# Side-chain swaps in a minibinder against ribonuclease P protein

The target is the ribonuclease P protein component from Bacteroidota.

Target sequence: MKLNNKFSKKEHLKSHNDIQFLFAKGRSVNEPSIRVVYTKKEEKTGIYLNAGFAVPKKNIRLAVNRNLIRRRIKEAYRLNNHELKESLKENGQELNVMFIYTAKEIFTYKEVEEKIKVILKRLKALNEKDIK

Starting minibinder: SVEEKFEKLLDLMRAYAAGDEGAKKKAQTQFKKTFNAVMKAGQTDRAKMLAVLFNPFMRAMDNKDPEKAQVAIDLVDALAAGQYVGFGPNGNNQ

Here is the predicted structure of the unmutated complex.
């Protein structure tokens, strides 16, 4: 049975309190070109994985290109987060994640997707390790 | 303008993170100016998000955590570019 690949509004990382907690207690994953900050949720909400996506203007000057890159990261995340969501569900855990584009180069969708896949696998592995 | 105040704030945050201790007080002063300007422009949620990002920046600098300080800078940059209007960090209008 195929899972729904939607990224609904309730899966967005948007609350002031959640973002504040993410920066106070979050951990970083240092991947080239896309930095990730993540934390376990302070309080469970029934949503296993919330995500936010940022493309700083310092790195990408034109708004059209920032929107393109943000769309590529969001799409790659949406299509490839299933294994992480299932792991979180099986372990009774919920995460907040922030993706930050740190490259000055405009990567293609395929290049972005490869990086996002690596990040999501690392997040799964790191979160499963912490459960023990 | 609000945009010019954000640019000045970001320049000061970057200078402080790069080791210019003289930029610390200036960044705090510029944060207050930028926050007030955004509030006066009626962009209350954007002003609140700026405060949510600036306070952890200052804490990261106090804790000598340059990685967290840079994350905060990058997110204030995204906010200045309109990506955090409202309550979402992704700038998505979905």
């Amino acid at each position: 049975m195929k899972l729904n690949n939607k990224f609904s509004k309730k899966e967005h990382l948007k609350s002031h309190n959640d973002i504040q907690f993410l920066f106070a207690k979050g951990r970083s994953v240092n991947e080239p070109s896309i930095r990730v900050v993540y934390t376990k949720k302070e309080e469970k909400t029934g949503i296993y994985l919330n995500a936010g996506f940022a493309v700083p203007k310092k790195n990408i000057r034109l708004a059209v290109n920032r929107n393109l890159i943000r769309r590529r990261i969001k799409e790659a995340y949406r299509l490839n987060n299933h294994e992480l969501k299932e792991s979180l569900k099986e372990n009774g855990q919920e995460l907040n994640v922030m993706f930050i584009y740190t490259a000055k180069e405009i990567f293609t969708y395929k290049e972005v997707e490869e990086k996002i896949k690596v990040i999501l696998k690392r997040l799964k592995a790191l979160n499963e390790k912490d459960i023990k | 303008s609000v945009e010019e105040k954000f640019e000045k704030l970001l320049d000061l945050m970057r200078a402080y993170a790069a080791g210019d201790e003289g930029a610390k007080k200036k960044a705090q002063t510029q944060f207050k100016k930028t926050f007030n300007a955004v509030m006066k422009a009626g962009q209350t949620d954007r002003a609140k998000m700026l405060a949510v990002l600036f306070n952890p920046f200052m804490r990261a600098m106090d804790n000598k955590d340059p990685e967290k300080a840079q994350v905060a800078i990058d997110l204030v940059d995204a906010l200045a570019a309109g990506q955090y209007v409202g309550f979402g960090p992704n700038g998505n209008n979905q």

Every structure and binding effect here is predicted by a model, and none is an experimental measurement.

## 1. Valine in place of Asp74

Asp74, on the binder's fourth helix, forms a salt bridge with target Arg35 and rests against target Pro56 and Ile100. With valine there, computed binding goes down, so the starting design remains the baseline.

Valine keeps only the Pro56 contact, and binder Glu67 loses its hydrogen bond to target Asn30. The likeliest cost is the missing charge partner for Arg35.

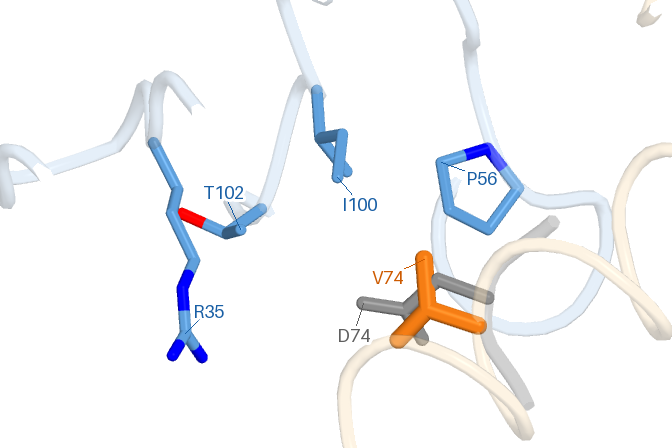
Valine (orange) in place of binder Asp74 (gray), with target Arg35, Pro56, Ile100 and Thr102 in blue. Each close-up shows one of several predicted models, with close polar atoms joined by dashes; the discussion ignores those that don't recur across predictions.

## 2. Tryptophan in place of Asn90

Binder Asn90 lies in the C-terminal loop and has no lasting contact with the target. The tryptophan design ranks about level with the baseline and is not kept.

The large ring finds no stable partner either, which probably explains the tie. Elsewhere, binder Val71 picks up target Arg35 while binder Asp74 lets go of target Ile100.

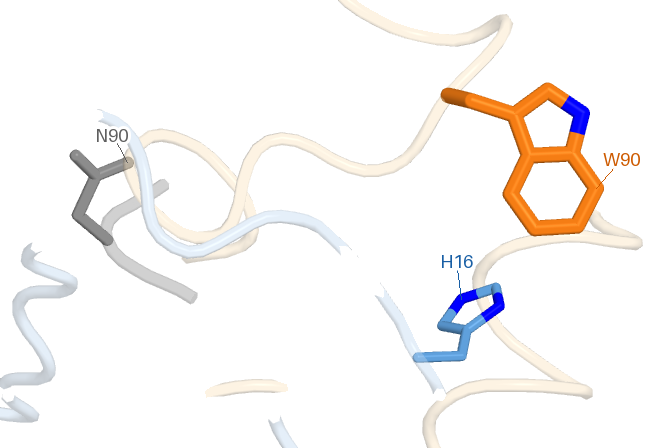
Tryptophan in place of Asn90, with the old binder overlaid on the new pose and target His16 shown.

## 3. Tyrosine in place of Leu75

Leu75, on binder helix 4, sits against a hydrophobic patch made of target Phe23, Met98 and Ile100. Tyrosine is inferior by the score, and leucine stays.

The ring still touches Phe23 and Met98, but trades Ile100 for target Ala54. A longer, flat side chain with a polar tip may fit this patch less well than a branched aliphatic one.

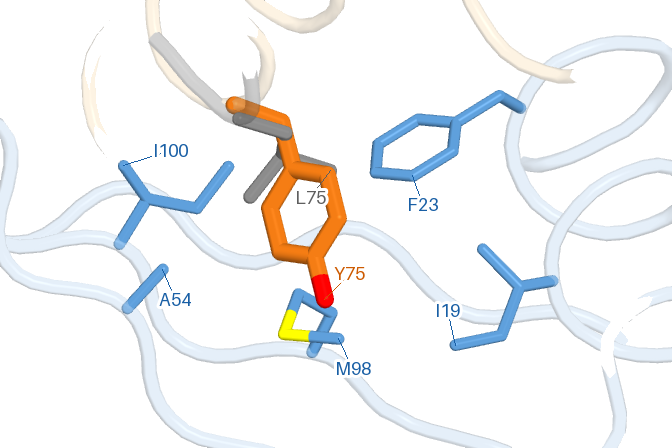
Tyrosine in place of Leu75, among target Ile19, Phe23, Ala54, Met98 and Ile100.

## 4. Isoleucine in place of Pro89

Pro89 is another binder loop residue without a regular partner on the target. Computed binding is essentially unchanged by isoleucine, and the baseline stands.

Isoleucine does not engage the target either. A salt bridge appears between binder Glu7 and target Lys57, along with a hydrogen bond between binder Gln83 and target Asn67, but they bring no net benefit.

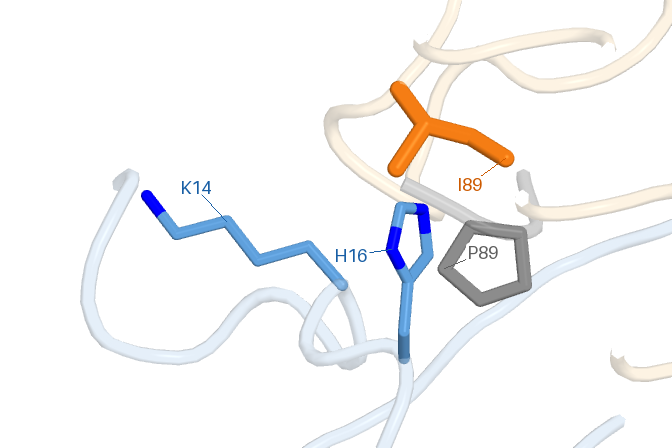
Isoleucine in place of Pro89, with the old binder overlaid on the new pose and target Lys14 and His16 shown.

## 5. Glutamate in place of Asp74

This swap adds one methylene to the binder aspartate that pairs with target Arg35 and touches target Pro56 and Ile100. The design ranks higher and becomes the baseline.

Glu74 holds the salt bridge and the Ile100 contact but leaves Pro56. Binder Glu7 now pairs with target Lys57, and binder Val71 reaches Arg35, though each of those contacts has already appeared in a neutral design. Taken with the valine result, this suggests that the position needs a negative charge and that the longer arm presents it better.

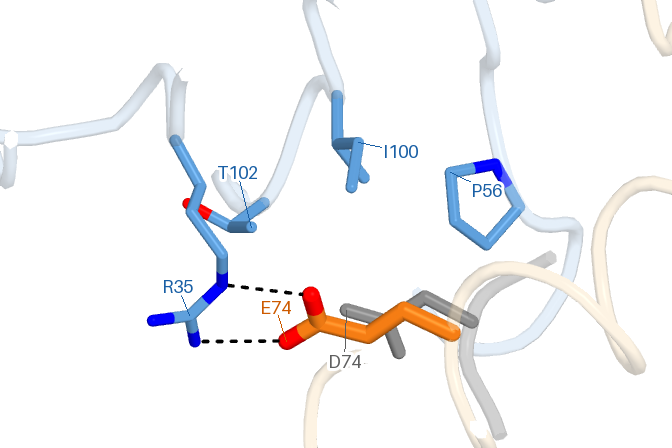
Glutamate in place of Asp74, beside target Arg35, Pro56, Ile100 and Thr102.

## 6. Serine in place of Gln83

In the current baseline, Gln83, in the loop after binder helix 4, hydrogen-bonds to target Asn67. Serine is predicted to be harmless but no improvement, so it is not carried forward.

Ser83 makes hydrogen bonds to the backbone of target Val55, one through its own backbone, and lies against Val55 and target Arg66. Binder Val71 loses touch with target Arg35. One set of contacts seems to replace another of similar worth.

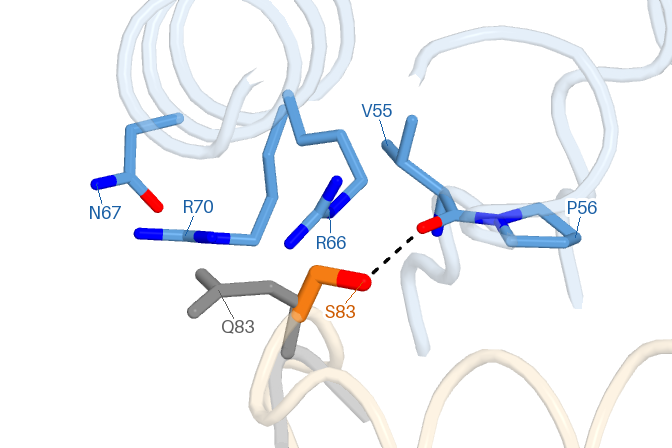
Serine in place of Gln83, near target Val55, Pro56, Arg66, Asn67 and Arg70.

## 7. Arginine in place of Gln83

The same glutamine, with its hydrogen bond to target Asn67, now becomes arginine. This design ranks lower than the baseline.

Arg83 keeps that bond, leans on Asn67 and adds a hydrogen bond from its backbone to target Arg70. The contacts alone do not explain the drop. One possibility is that a positive charge is unwelcome near target Arg66 and Arg70.

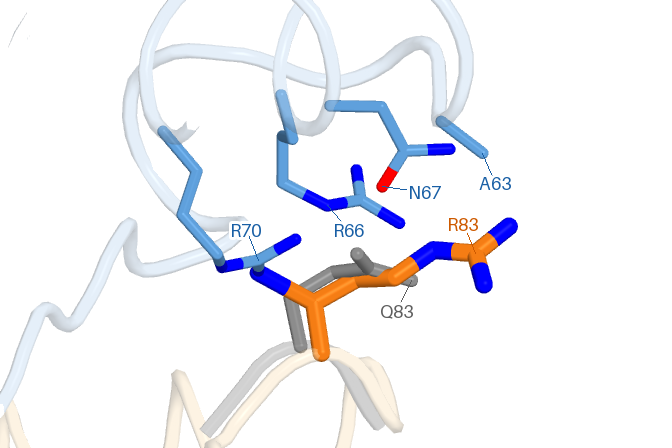
Arginine in place of Gln83, near target Ala63, Arg66, Asn67 and Arg70.

## 8. Lysine in place of Ala81

Ala81, toward the end of binder helix 4, tucks against target Lys57 and Arg66. Computed binding goes down sharply with lysine, and alanine is retained.

Lysine touches the same two residues, bringing its positive charge close to both, and binder Glu67 loses a hydrogen bond to target Ser28. Repulsion is the natural reading, although the extra bulk may contribute.

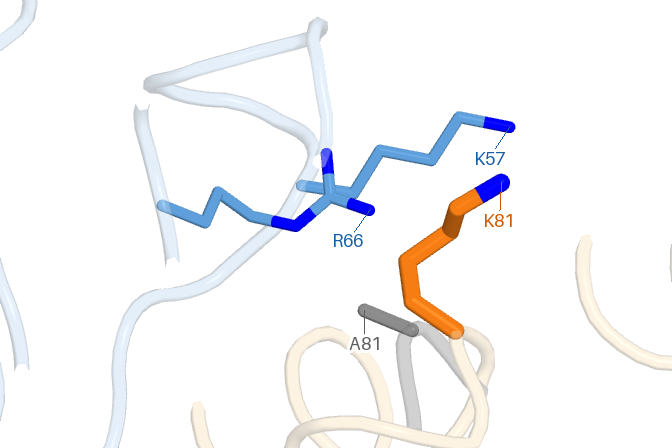
Lysine in place of Ala81, with target Lys57 and Arg66.

## 9. Tryptophan in place of Arg14

Arg14, on binder helix 1, lies against target Lys58, which puts two positive charges close together. The swap to tryptophan is predicted to be harmful and is dropped.

Trp14 still contacts Lys58, now without the like charge, and binder Val52 gains target His16. Neither change accounts for the loss. Removing an apparent charge conflict does not guarantee a better prediction.

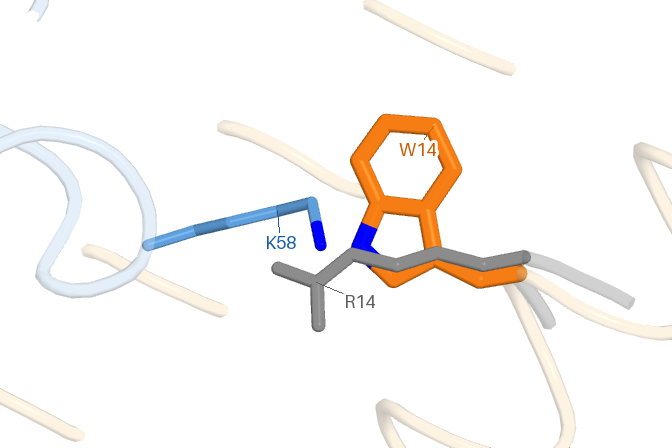
Tryptophan in place of Arg14, next to target Lys58.

## 10. Isoleucine in place of Val71

Val71, on binder helix 4, touches target Phe23, Arg35 and Val37. The isoleucine design is superior by the score, so the baseline now carries both Ile71 and Glu74.

Isoleucine has exactly the same partners. Its extra carbon probably fills the space between them more completely while keeping valine's nonpolar, beta-branched character.

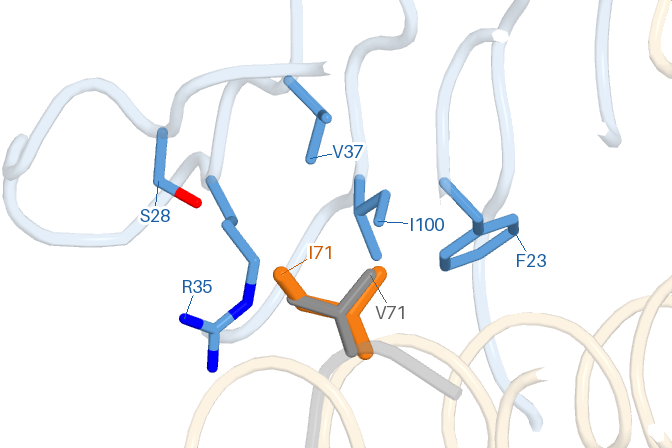
Isoleucine in place of Val71, among target Phe23, Ser28, Arg35, Val37 and Ile100.

## 11. Glutamine in place of Ile71

Here glutamine replaces the new isoleucine, seated against target Phe23, Arg35 and Val37. The design ranks far lower, and Ile71 stays.

Gln71 keeps those neighbours and hydrogen-bonds to target Ser28, while binder Lys68 bonds to the backbone of target Gly26. Binder Leu53, however, comes off Phe23. The added hydrogen bonds apparently cannot repay the cost of putting an amide into a largely hydrophobic site.

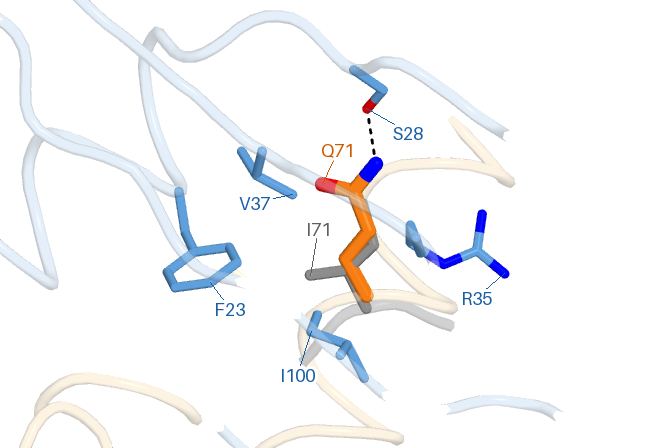
Glutamine in place of Ile71, among target Phe23, Ser28, Arg35, Val37 and Ile100.

## 12. Aspartate in place of Glu67

In this baseline, Glu67 on binder helix 4 hydrogen-bonds to target Ser28 and forms a salt bridge with target Arg35. With aspartate, computed binding goes down, so glutamate remains.

Asp67 holds neither partner, and a new hydrogen bond from binder Gln83 to target Arg70 does not compensate. Since the charge is the same, the shorter reach is the likely cause.

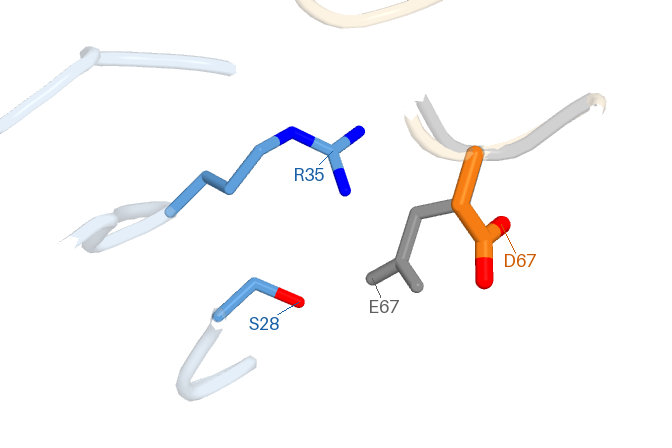
Aspartate in place of Glu67, with target Ser28 and Arg35.

## 13. Tryptophan in place of Arg14, with Ile71 present

The swap from design 9 is repeated on the newer baseline, where binder Arg14 still lies against target Lys58. It is far inferior by the score, and arginine is kept.

Tryptophan again touches Lys58, and binder Phe87 gains a contact with target Lys14. The contacts still offer no explanation, but the direction of the result is the same in both backgrounds.

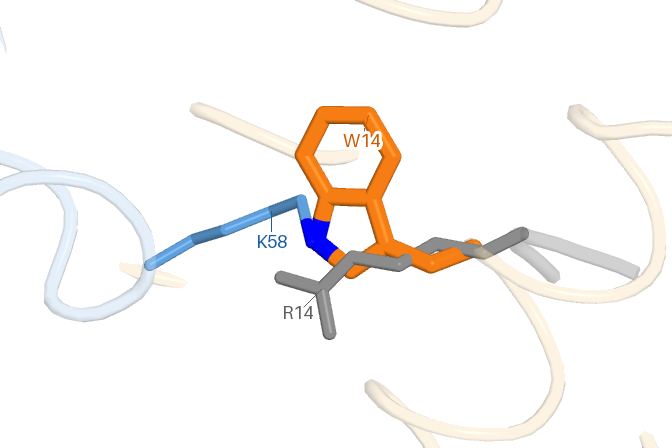
Tryptophan in place of Arg14 in the Ile71 background, next to target Lys58.

## 14. Valine in place of Pro56

The binder's own Pro56 sits in helix 3 and touches target Phe23. Valine is predicted to be very harmful, leaving the baseline as it is.

Val56 still meets Phe23, but the binder shifts on the target. Binder Val52 loses target Ile19, and binder Glu67 loses its bond to target Ser28. Proline often bends a helix, so it may set a local shape that other contacts depend on.

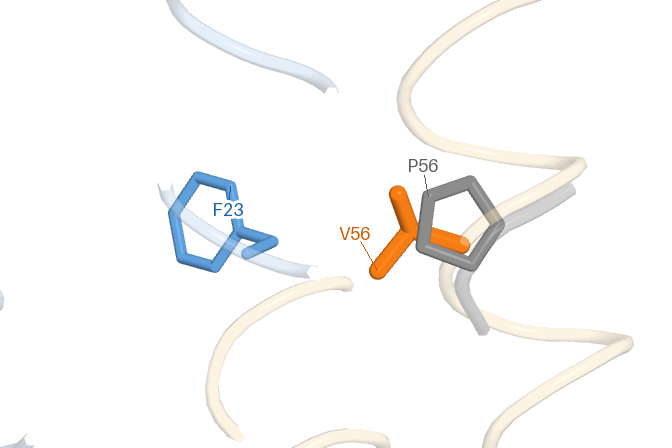
Valine in place of binder Pro56, with target Phe23.

## 15. Phenylalanine in place of Gln70

Gln70, on binder helix 4, only grazes target Arg35. Computed binding falls steeply with phenylalanine, and the swap is discarded.

The ring has no consistent contact with the target. Binder Gln83 gains contacts with target Arg66 and Arg70, while binder Phe87 loses target Met98. An unpartnered aromatic group or a disturbed loop could be responsible, but the contacts do not clearly explain so large a drop.

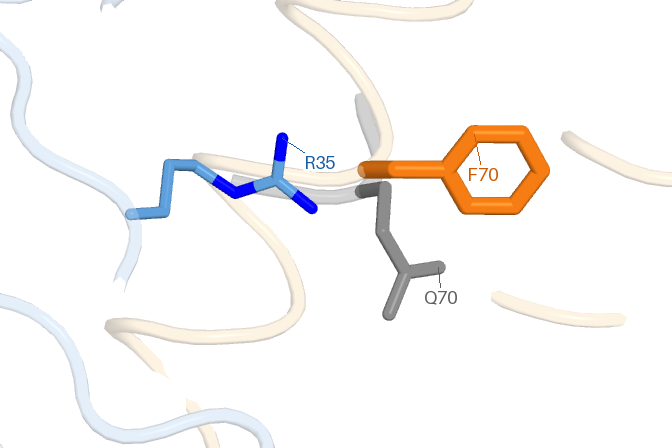
Phenylalanine in place of Gln70, with target Arg35.

## 16. Isoleucine in place of Pro56

Binder Pro56, the helix 3 neighbour of target Phe23, now becomes isoleucine. The result ranks far below the baseline, so proline stays.

Ile56 touches Phe23 and binder Gln83 gains target Arg66, but hydrophobic packing thins out. Binder Val52, Leu53 and Leu75 lose target Ile19, Phe23 and Met98, respectively. Both replacements for this proline keep the local contact while breaking others, which supports a structural role for it.

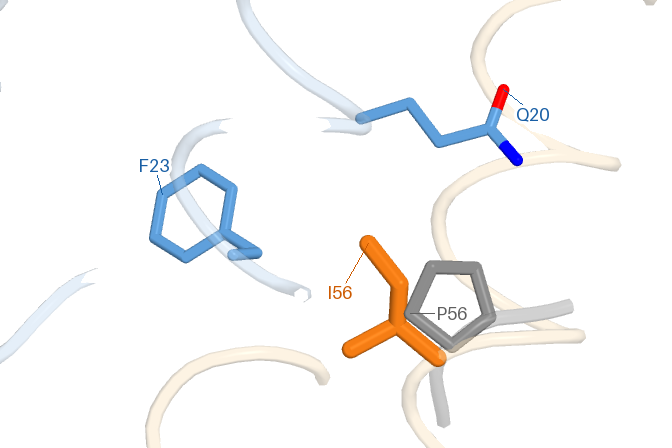
Isoleucine in place of binder Pro56, with target Gln20 and Phe23.

## 17. Tyrosine in place of Met49

Met49, on binder helix 3, lies across target His16 and Ile19. Tyrosine makes little difference to the score and is not adopted.

Tyr49 keeps both partners and also reaches target Lys14, hydrogen-bonding to its backbone. Binder Val52 loses Ile19, so the gain and the loss may cancel. The site appears to have room for an aromatic ring.

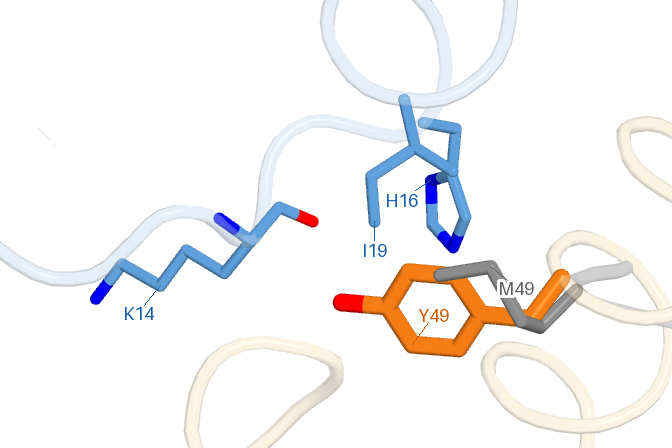
Tyrosine in place of Met49, with target Lys14, His16 and Ile19.

## 18. Arginine in place of Tyr84

Tyr84 is in the binder's C-terminal loop and has no persistent contact with the target. With arginine, computed binding goes up by a wide margin, and this design becomes the baseline.

Arg84 has no stable target partner either. The binder settles into a different position, however, and its Asp45, Val85 and Phe87 gain contacts with target His12, Ile19 and Asp18, respectively. The benefit is probably indirect: arginine may favor a loop conformation that lays its hydrophobic neighbours against the target.

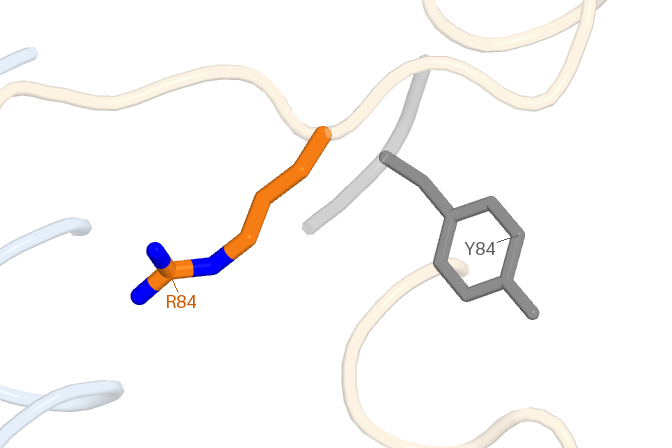
Arginine in place of Tyr84, with no target residue near enough to show.

## The resulting design and what the predictions favor

The best design overall is design 18, which carries isoleucine in place of Val71, glutamate in place of Asp74 and arginine in place of Tyr84. It ranks far higher than the starting minibinder, and its interface is predicted with confidence.

Final sequence: SVEEKFEKLLDLMRAYAAGDEGAKKKAQTQFKKTFNAVMKAGQTDRAKMLAVLFNPFMRAMDNKDPEKAQIAIELVDALAAGQRVGFGPNGNNQ

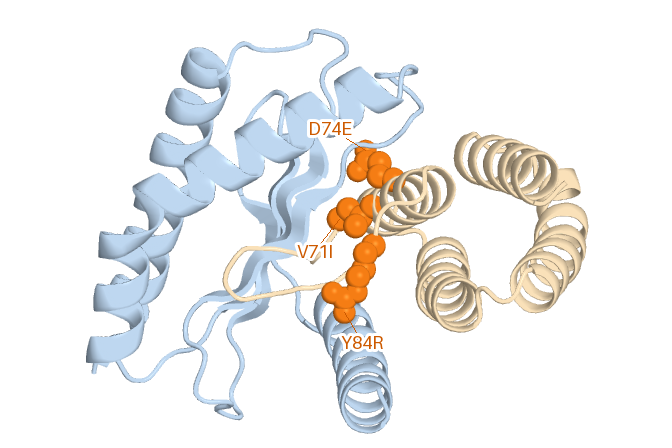
The final complex, with the target in pale blue, the binder in pale orange and the side chains that differ from the start as orange spheres.

The predictions favor a hydrophobic core around target Phe23, which binder Leu53, Pro56, Ile71, Ala72 and Leu75 all touch. Isoleucine is the best of the residues tried at binder position 71, and leucine beats tyrosine at 75. Position 56 strongly prefers proline to valine or isoleucine. Position 49, over target His16 and Ile19, accepts either methionine or tyrosine.

Beside that core, the predictions favor acids with enough reach. Glutamate outranks aspartate at binder position 74, where it pairs with target Arg35, and at 67, where it bonds to target Ser28. Along the target's basic loop, binder Glu7 pairs with Lys57 and binder Asp77 bonds to the backbone of Lys57 and Lys58. A small, neutral alanine suits the nearby binder position 81.

The binder's C-terminal loop extends the final modelled interface. Its Val85 and Phe87 cover target Ile19, with Phe87 also reaching target Leu22 and Met98, while its Gly88 and Asn92 make backbone hydrogen bonds with target Ala51. Arginine is strongly favored over tyrosine at binder position 84, apparently through its effect on this arrangement.

On the binder, the predictions argue against a positive charge at 81 or 83, a polar amide at 71, loss of the acid at 74, phenylalanine at 70 and tryptophan at 14.